Target, a four-helix bundle protein from Bacillales: MWVPDFRKNALYQRSLDLAHEVYRTVEEDGENIEETEAIQLRKRVVRITKKITHAIVQQNIKMKFKSLNEAKLELELLLKQVYKLCDKKRIDEFNGFNIDYYADQVIKLTNHYFGKYRKEKPSCKD

Starting design, a 69-residue minibinder: MRTSKFADKIMARMFKKYPKYRGQQEALLKELRENPDLTELERFKLFVEFMRKVQAAVKAKRGASDASQ

Folding the sequences together gives this model.
């Protein structure tokens, strides 16, 4: 049984773009960001990418939905942290804008794939 | 190319402080909309590249002083 090549998936690619932007931001603004916050930002975006990869390669529809929902939760938590840091002037507002812009694209694609996978098959009662 | 409420707020604040980039952004968005060979993803990436260029230019000006405003 083959596994989908997740590297070609648009949702995966956008999650990598988001991760790159978060890593760049933490490096550029690192003097103004506490180390624990910087570590958390990086860990969150890695978890987002991993949940998206798991959703793409998972054959079980119920597990696809679970992974996508977990990715959405992590995206929301990432953005709340970024907005807070921007309000405190710890992240430059241009960097906050770019993270938000990429995250919004990932969220929209996540919702698109959630709808697509629901159409593919039904029978999961939970 | 849709933006969140947060992104809209940041752009409004940026253009209030650096008004000359508003015209450049509007020109870019027009070119991106009018180019039939671009996908939505390509339009998205080109817009982010523009914003990164603006950021770099703003940082350079802060090092040289922006007292006339």
């Amino acid at each position: 049984m083959w596994v989908p090549d997740f590297r070609k998936n648009a949702l995966y690619q956008r999650s990598l773009d988001l991760a790159h932007e978060v890593y760049r931001t933490v490096e550029e603004d690192g003097e103004n960001i506490e180390e624990t916050e910087a570590i958390q930002l990086r860990k969150r975006v890695v978890r987002i990418t991993k949940k998206i990869t798991h959703a793409i390669v998972q054959q079980n529809i119920k597990m696809k939905f679970k992974s996508l929902n977990e990715a959405k939760l992590e995206l929301e938590l990432l953005l709340k942290q970024v907005y807070k840091l921007c309000d405190k002037k710890r992240i430059d507002e241009f960097n906050g804008f770019n993270i938000d812009y990429y995250a919004d694209q990932v969220i929209k694609l996540t919702n698109h794939y959630f709808g697509k996978y629901r159409k593919e098959k039904p029978s999961c009662k939970d | 190319m849709r933006t969140s409420k947060f992104a809209d707020k940041i752009m409004a604040r940026m253009f209030k402080k650096y008004p000359k980039y508003r015209g450049q952004q509007e020109a870019l968005l027009k070119e991106l909309r009018e180019n039939p060979d671009l996908t939505e993803l390509e339009r998205f990436k080109l817009f982010v590249e523009f914003m990164r260029k603006v950021q770099a230019a703003v940082k350079a000006k802060r090092g040289a002083s922006d007292a006339s405003q």

The site was a mostly helical face of the target, with the aromatic residues F94, F97, Y101 and Y102 along its middle. Target Y83, C86, E93, G96 and D100 lay on one side, by helix 1 of the binder, and the charged target residues R14, E21 and R24 lay on the other, by helix 3. Every structure and effect reported here rests on computational prediction, and none was measured. All mutations were in the binder, and each mutant was made from, and compared with, the best design so far.

F6V+K45Q was a poorer predicted binder than the start. Binder F6 had rested against target Y83, C86, G96 and D100, while binder K45 had held a positive charge near target R14. The mutant could not be placed reliably on the target. Losing the large ring may have cost more than removing the charge could repay, but the two effects were not separated.

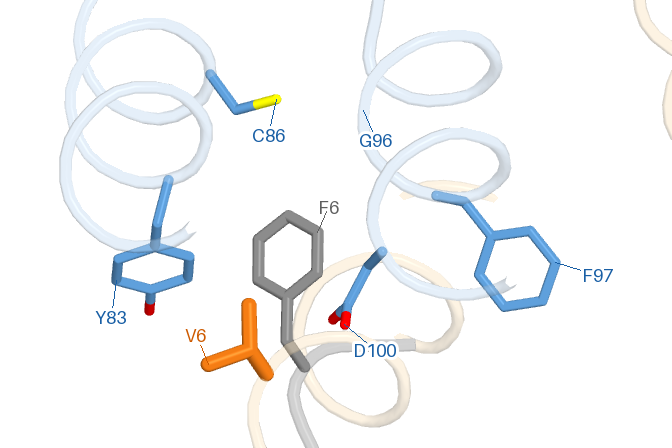
F6V, with the old side chain in gray, the new one in orange, and target Y83, C86, G96, F97 and D100 in blue. Dashes in these pictures mark polar contacts in a single prediction; some don't hold up in repeat predictions, and the text doesn't count them.

M1Y left predicted affinity about where it was. The binder's first residue, in a loop, had only grazed target Y101, and tyrosine found no lasting partner. A chain end is often too mobile for a larger side chain to settle.

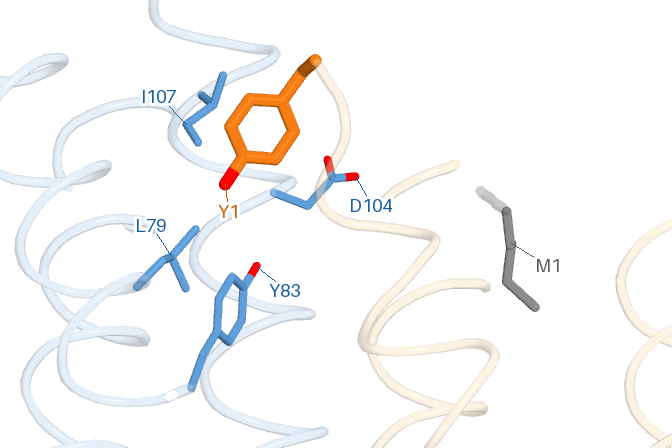
M1Y near target L79, Y83, D104 and I107, with the old binder laid onto the new pose.

With M11F, computed binding held steady. Either side chain at this helix 1 position lay against target F97, so an aromatic partner seemed to offer no advantage. Elsewhere, binder R2 gained salt bridges to target D100 and D104, and binder F6 lost touch with that same D100.

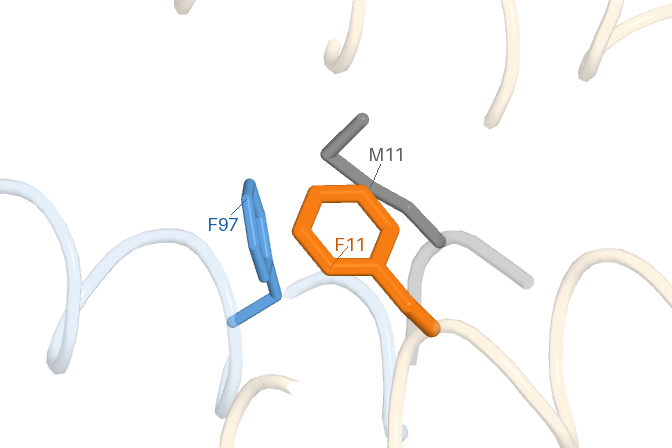
M11F beside target F97.

F44L+Q55Y, both in helix 3, made no real difference to predicted affinity. Binder F44 had reached target Y101, Y102 and Q105, of which the smaller leucine kept only Q105. At binder position 55, tyrosine gave up glutamine's hydrogen bonds to target D92 and N95, stayed on target F94 and added F97. A loss and a gain may have cancelled, or both may have been minor.

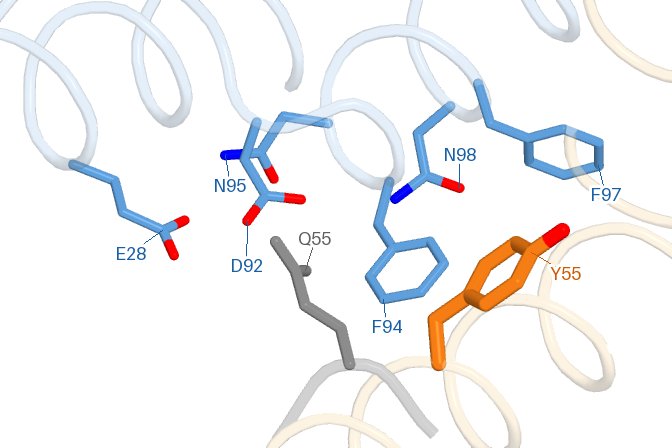
Q55Y among target D92, F94, N95, F97 and N98.

I10L was about as good a predicted binder as the start. Isoleucine in helix 1 had touched target E93 and F97, whereas leucine, the same size but branched further out, touched only F97. Binder M14 also came into contact with that ring.

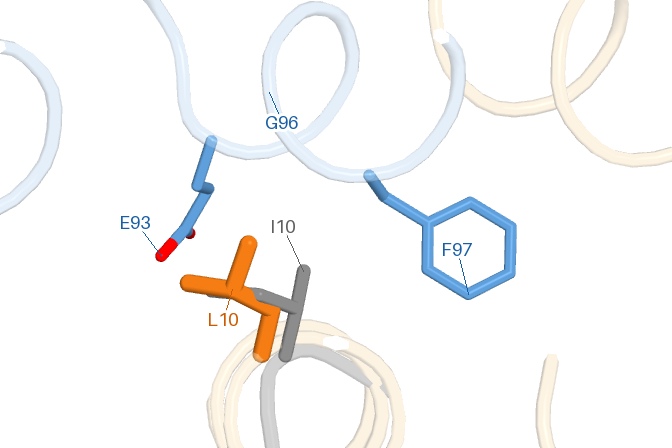
I10L beside target E93, G96 and F97.

T3I had no appreciable effect on computed binding. This loop residue leaned on target Y101 before and after, so exchanging a hydroxyl for more hydrocarbon brought no new partner.

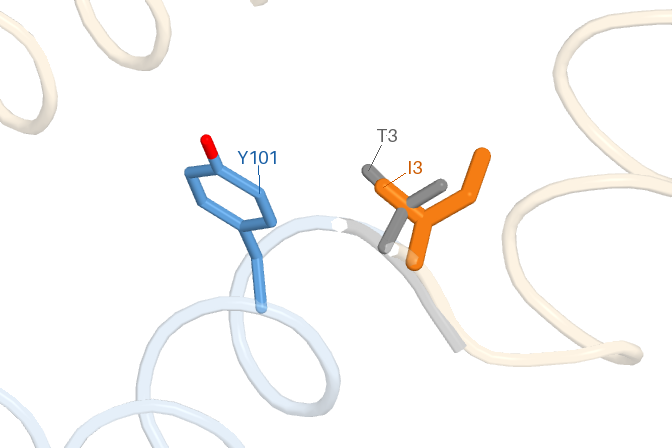
T3I beside target Y101.

Predicted affinity fell with K45L+F47D, and the starting design remained the best so far. Binder F47 had lain against target F97 and Y101, and the mutant had no dependable bound structure. Leucine removed the charge near target R14, but aspartate put a new one beside aromatic rings, where shedding water is costly. That is a likely cause, although neither mutation was tried alone.

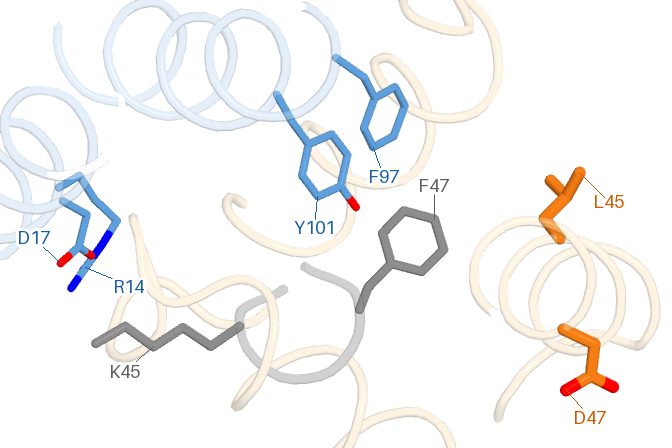
K45L+F47D laid onto the earlier design's pose, with target R14, D17, F97 and Y101.

Predicted affinity rose sharply with I10V, which became the best design so far. Valine kept isoleucine's contacts with target E93 and F97 and, despite being smaller, added F94. Helix 3 contacts changed too: binder K59 met target F94, binder M51 and V54 left it, and binder F47 left target F97. The shorter side chain may have let the helices settle differently around these rings in this sequence, though the contacts hardly explain so large a gain.

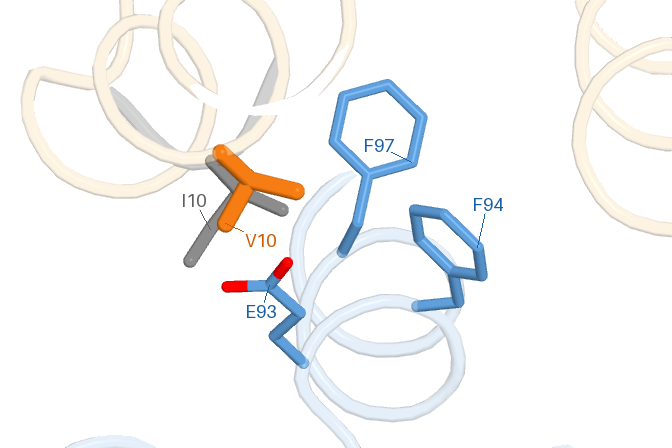
I10V beside target E93, F94 and F97.

Q55I, made on the I10V design, was a far poorer predicted binder. Here glutamine had touched target F94 and formed a hydrogen bond to target N98. Isoleucine reached target F94 and F97 without that bond, and binder L41 lost contact with target R14. A side chain branched close to the backbone may have fitted too awkwardly to make up for the polar contact.

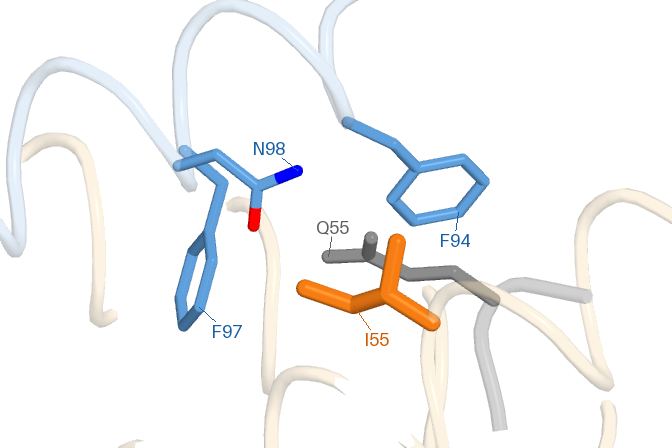
Q55I beside target F94, F97 and N98.

Computed binding went up with V48M, and the mutation was carried forward alongside I10V. Valine in helix 3 had met target Y101 and Y102, and methionine kept both while extending to N98. Binder A7 also gained contact with target D100 and Y101, and binder K45 no longer sat close to target R14. The longer, flexible side chain probably filled the space beside the tyrosines more completely.

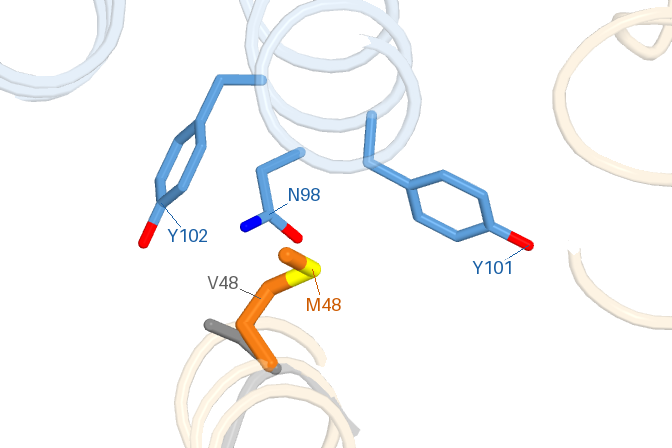
V48M beside target N98, Y101 and Y102.

A7I+L41V sent predicted affinity steeply down. Binder A7 had been tucked against target F97, D100 and Y101, and binder L41 had lain against target R14, with a backbone hydrogen bond as well. No trustworthy complex was obtained for the mutant. Isoleucine may have crowded a space suited to alanine, or valine may have fallen short of the arginine, and the pair could not tell these apart.

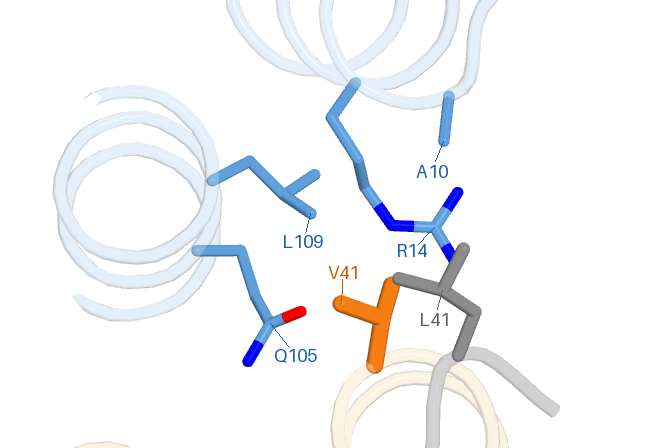
L41V laid onto the earlier design's pose, with target A10, R14, Q105 and L109.

R13E left computed binding essentially unchanged. A salt bridge from helix 1 to target E93 became a pairing of two negative charges. Meanwhile binder K59 gained a salt bridge to target D92, and binder R52 lost a hydrogen bond to target Y102. Water may have screened the repulsion, or the new bridge may have offset it.

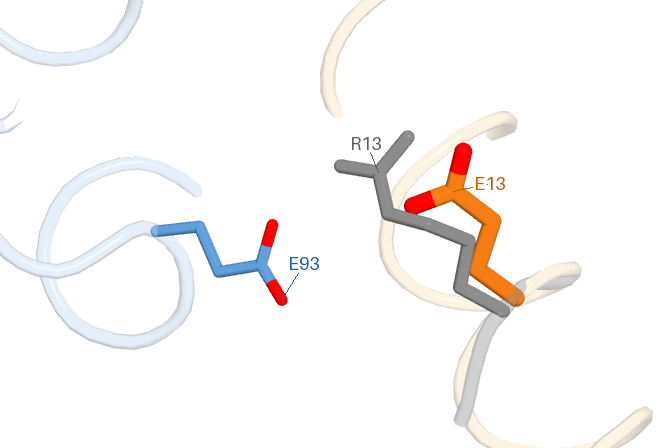
R13E beside target E93.

V10I, which restored the starting residue, matched the best design so far in predicted affinity. Both side chains now touched target E93, F94 and F97. The earlier large advantage of valine thus did not reappear with binder M48 present, so it may depend on the surrounding sequence and deserves some caution. Valine was retained.

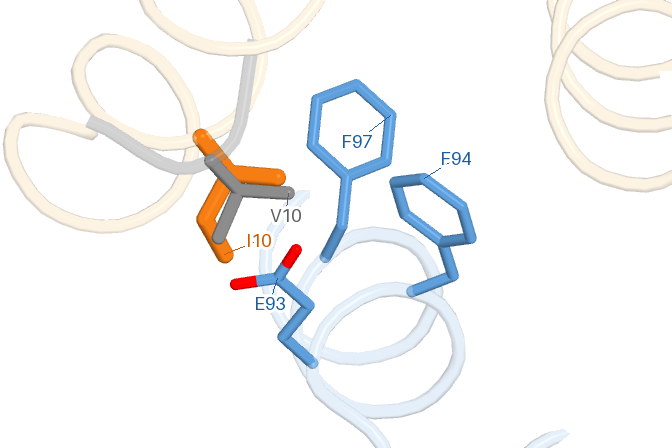
V10I beside target E93, F94 and F97.

F44S was neither a better nor a poorer predicted binder. The ring had spread over target R14, Y101, Y102 and Q105, whereas serine stayed against Y101 and formed hydrogen bonds to it and to R14. Binder F47 regained target F97, while binder A7 lost target D100 and Y101. Polar contacts may have stood in for the lost packing.

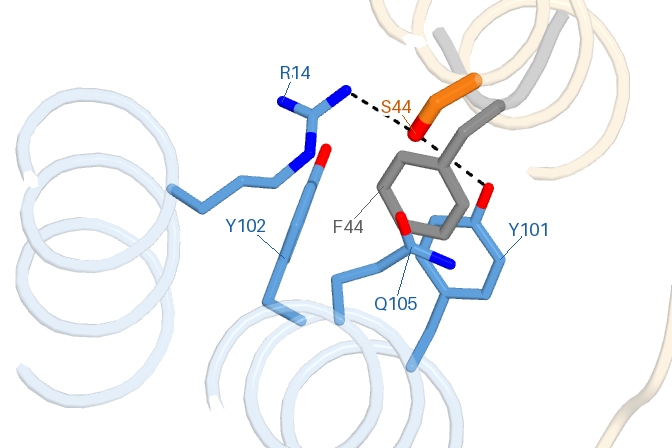
F44S among target R14, Y101, Y102 and Q105.

With F6L+M51L, computed binding went down a long way. Binder F6 had covered target Y83, C86, E93 and G96. Leucine there lost C86 and E93, although it gained packing and a backbone hydrogen bond with target D100. Binder position 51 touched target F97 either way, which points to position 6 as the likelier cause without proving it.

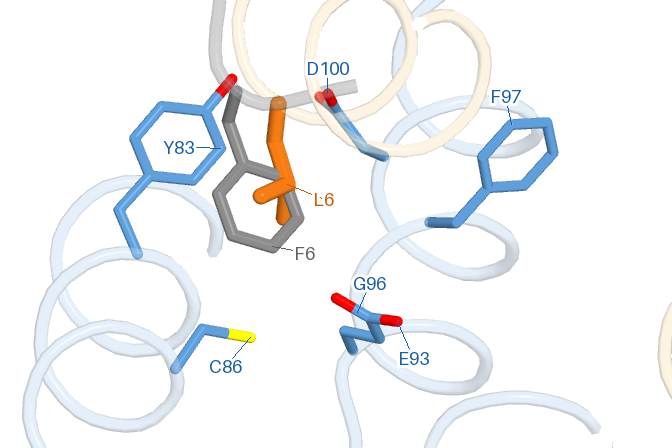
F6L among target Y83, C86, E93, G96 and D100.

V58Y lowered predicted affinity. Both residues lay against target F94 from the far part of helix 3, so the added bulk found no new partner. The contacts do not otherwise explain the loss.

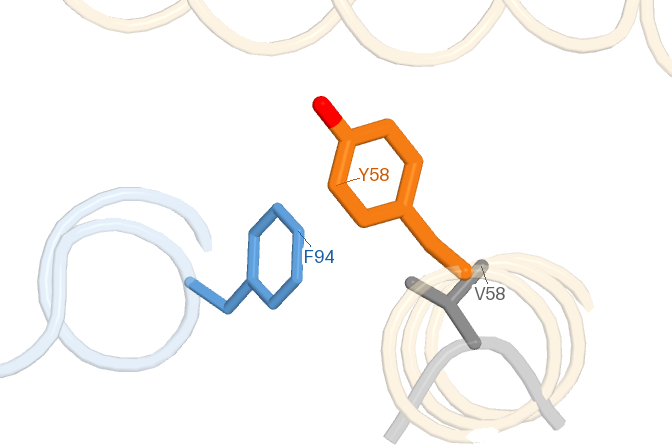
V58Y beside target F94.

F6Q+K59H was a much poorer predicted binder. Of the target residues under the phenylalanine, glutamine kept only Y83. Binder position 59 exchanged its contact with target F94 for a hydrogen bond to target D92. Binder A7, V10 and F44 also lost contacts, suggesting a wider loosening, perhaps because a polar amide could not replace the ring.

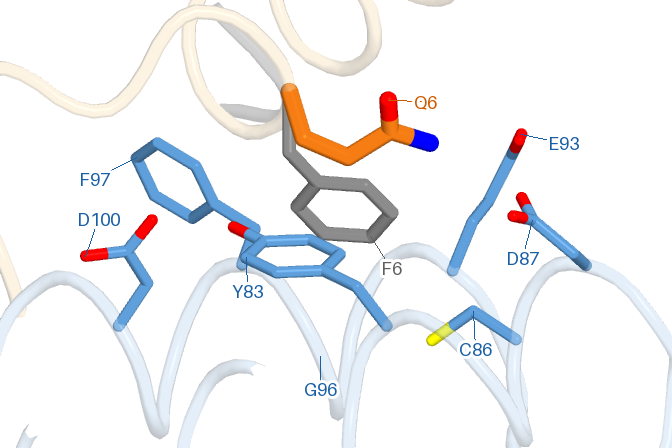
F6Q among target Y83, C86, E93, G96 and D100.

Predicted affinity fell heavily with F6R+V10I. Arginine retained only target Y83, and the binder shifted on the target, with its I10 meeting target Y83, E93 and F97 but no longer F94. Since V10I alone had been neutral in this same design, the arginine was probably responsible. A long, charged side chain is a poor substitute for a flat ring over the surface that a glycine leaves open.

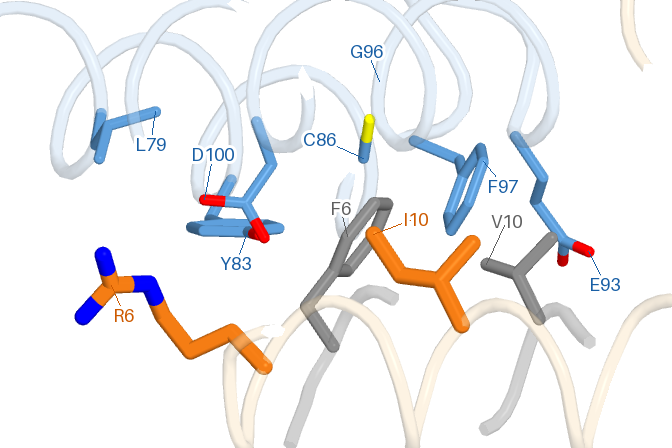
F6R+V10I among target Y83, C86, E93, G96 and F97.

Q55F+K59N was a better predicted binder than the I10V+V48M design, and both mutations were kept. Phenylalanine gave up glutamine's hydrogen bond to target N98 and lay against target F94 and F97, while asparagine preserved lysine's contact with F94. Isoleucine at binder position 55 had reached the same rings and fared far worse, so a flat aromatic shape may suit them better. However, tyrosine had been neutral when paired with F44L, and the share due to K59N is unknown.

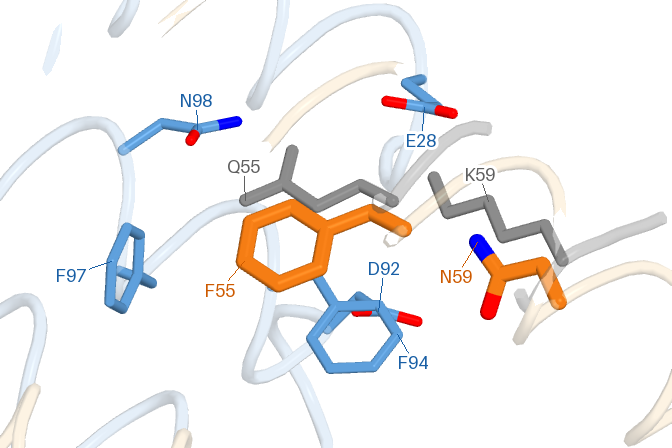
Q55F+K59N among target E28, D92, F94, F97 and N98.

The best design overall was I10V+V48M+Q55F+K59N, a far better predicted binder than the start, with a confidently modelled interface.

Final sequence: MRTSKFADKVMARMFKKYPKYRGQQEALLKELRENPDLTELERFKLFMEFMRKVFAAVNAKRGASDASQ

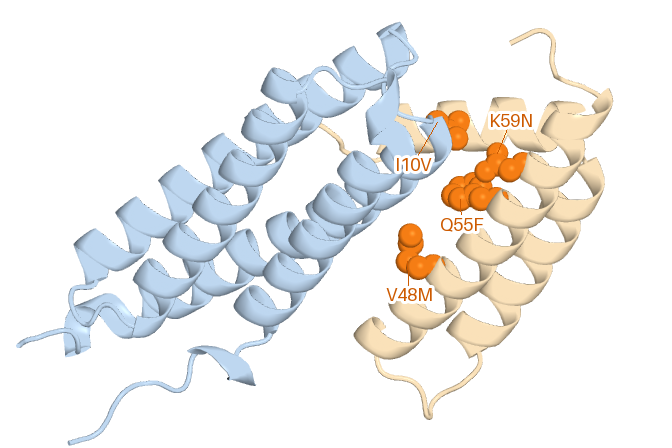
The final complex, with the target in pale blue, the binder in pale orange, and the side chains of I10V, V48M, Q55F and K59N as orange spheres.

For this target, the predictions favored a binder that enclosed target F94, F97, Y101 and Y102 between two helices with closely fitted hydrophobic side chains. On binder helix 1, that meant phenylalanine at position 6, over target Y83, C86 and G96. Every mutant that replaced it lost predicted affinity, although each carried a second mutation. A small residue at 7 and a branched aliphatic one at 10 went with it, valine being far better than isoleucine in one setting and equal in another.

On binder helix 3, the predictions favored the reach of methionine at 48, toward target N98, Y101 and Y102, and phenylalanine at 55, against target F94 and F97, together with asparagine at 59. Binder F47, M51 and V58 completed the hydrophobic face, and binder R52 and R62 formed salt bridges with target E21 and E93, whose worth was not tested. Binder positions 1, 3, 11, 13 and 44 tolerated the mutations tried. The changes to avoid, by these predictions, were isoleucine at 55 and tyrosine at 58 and, on the weaker evidence of paired mutations, loss of the ring at 6, added bulk at 7 and a negative charge at 47.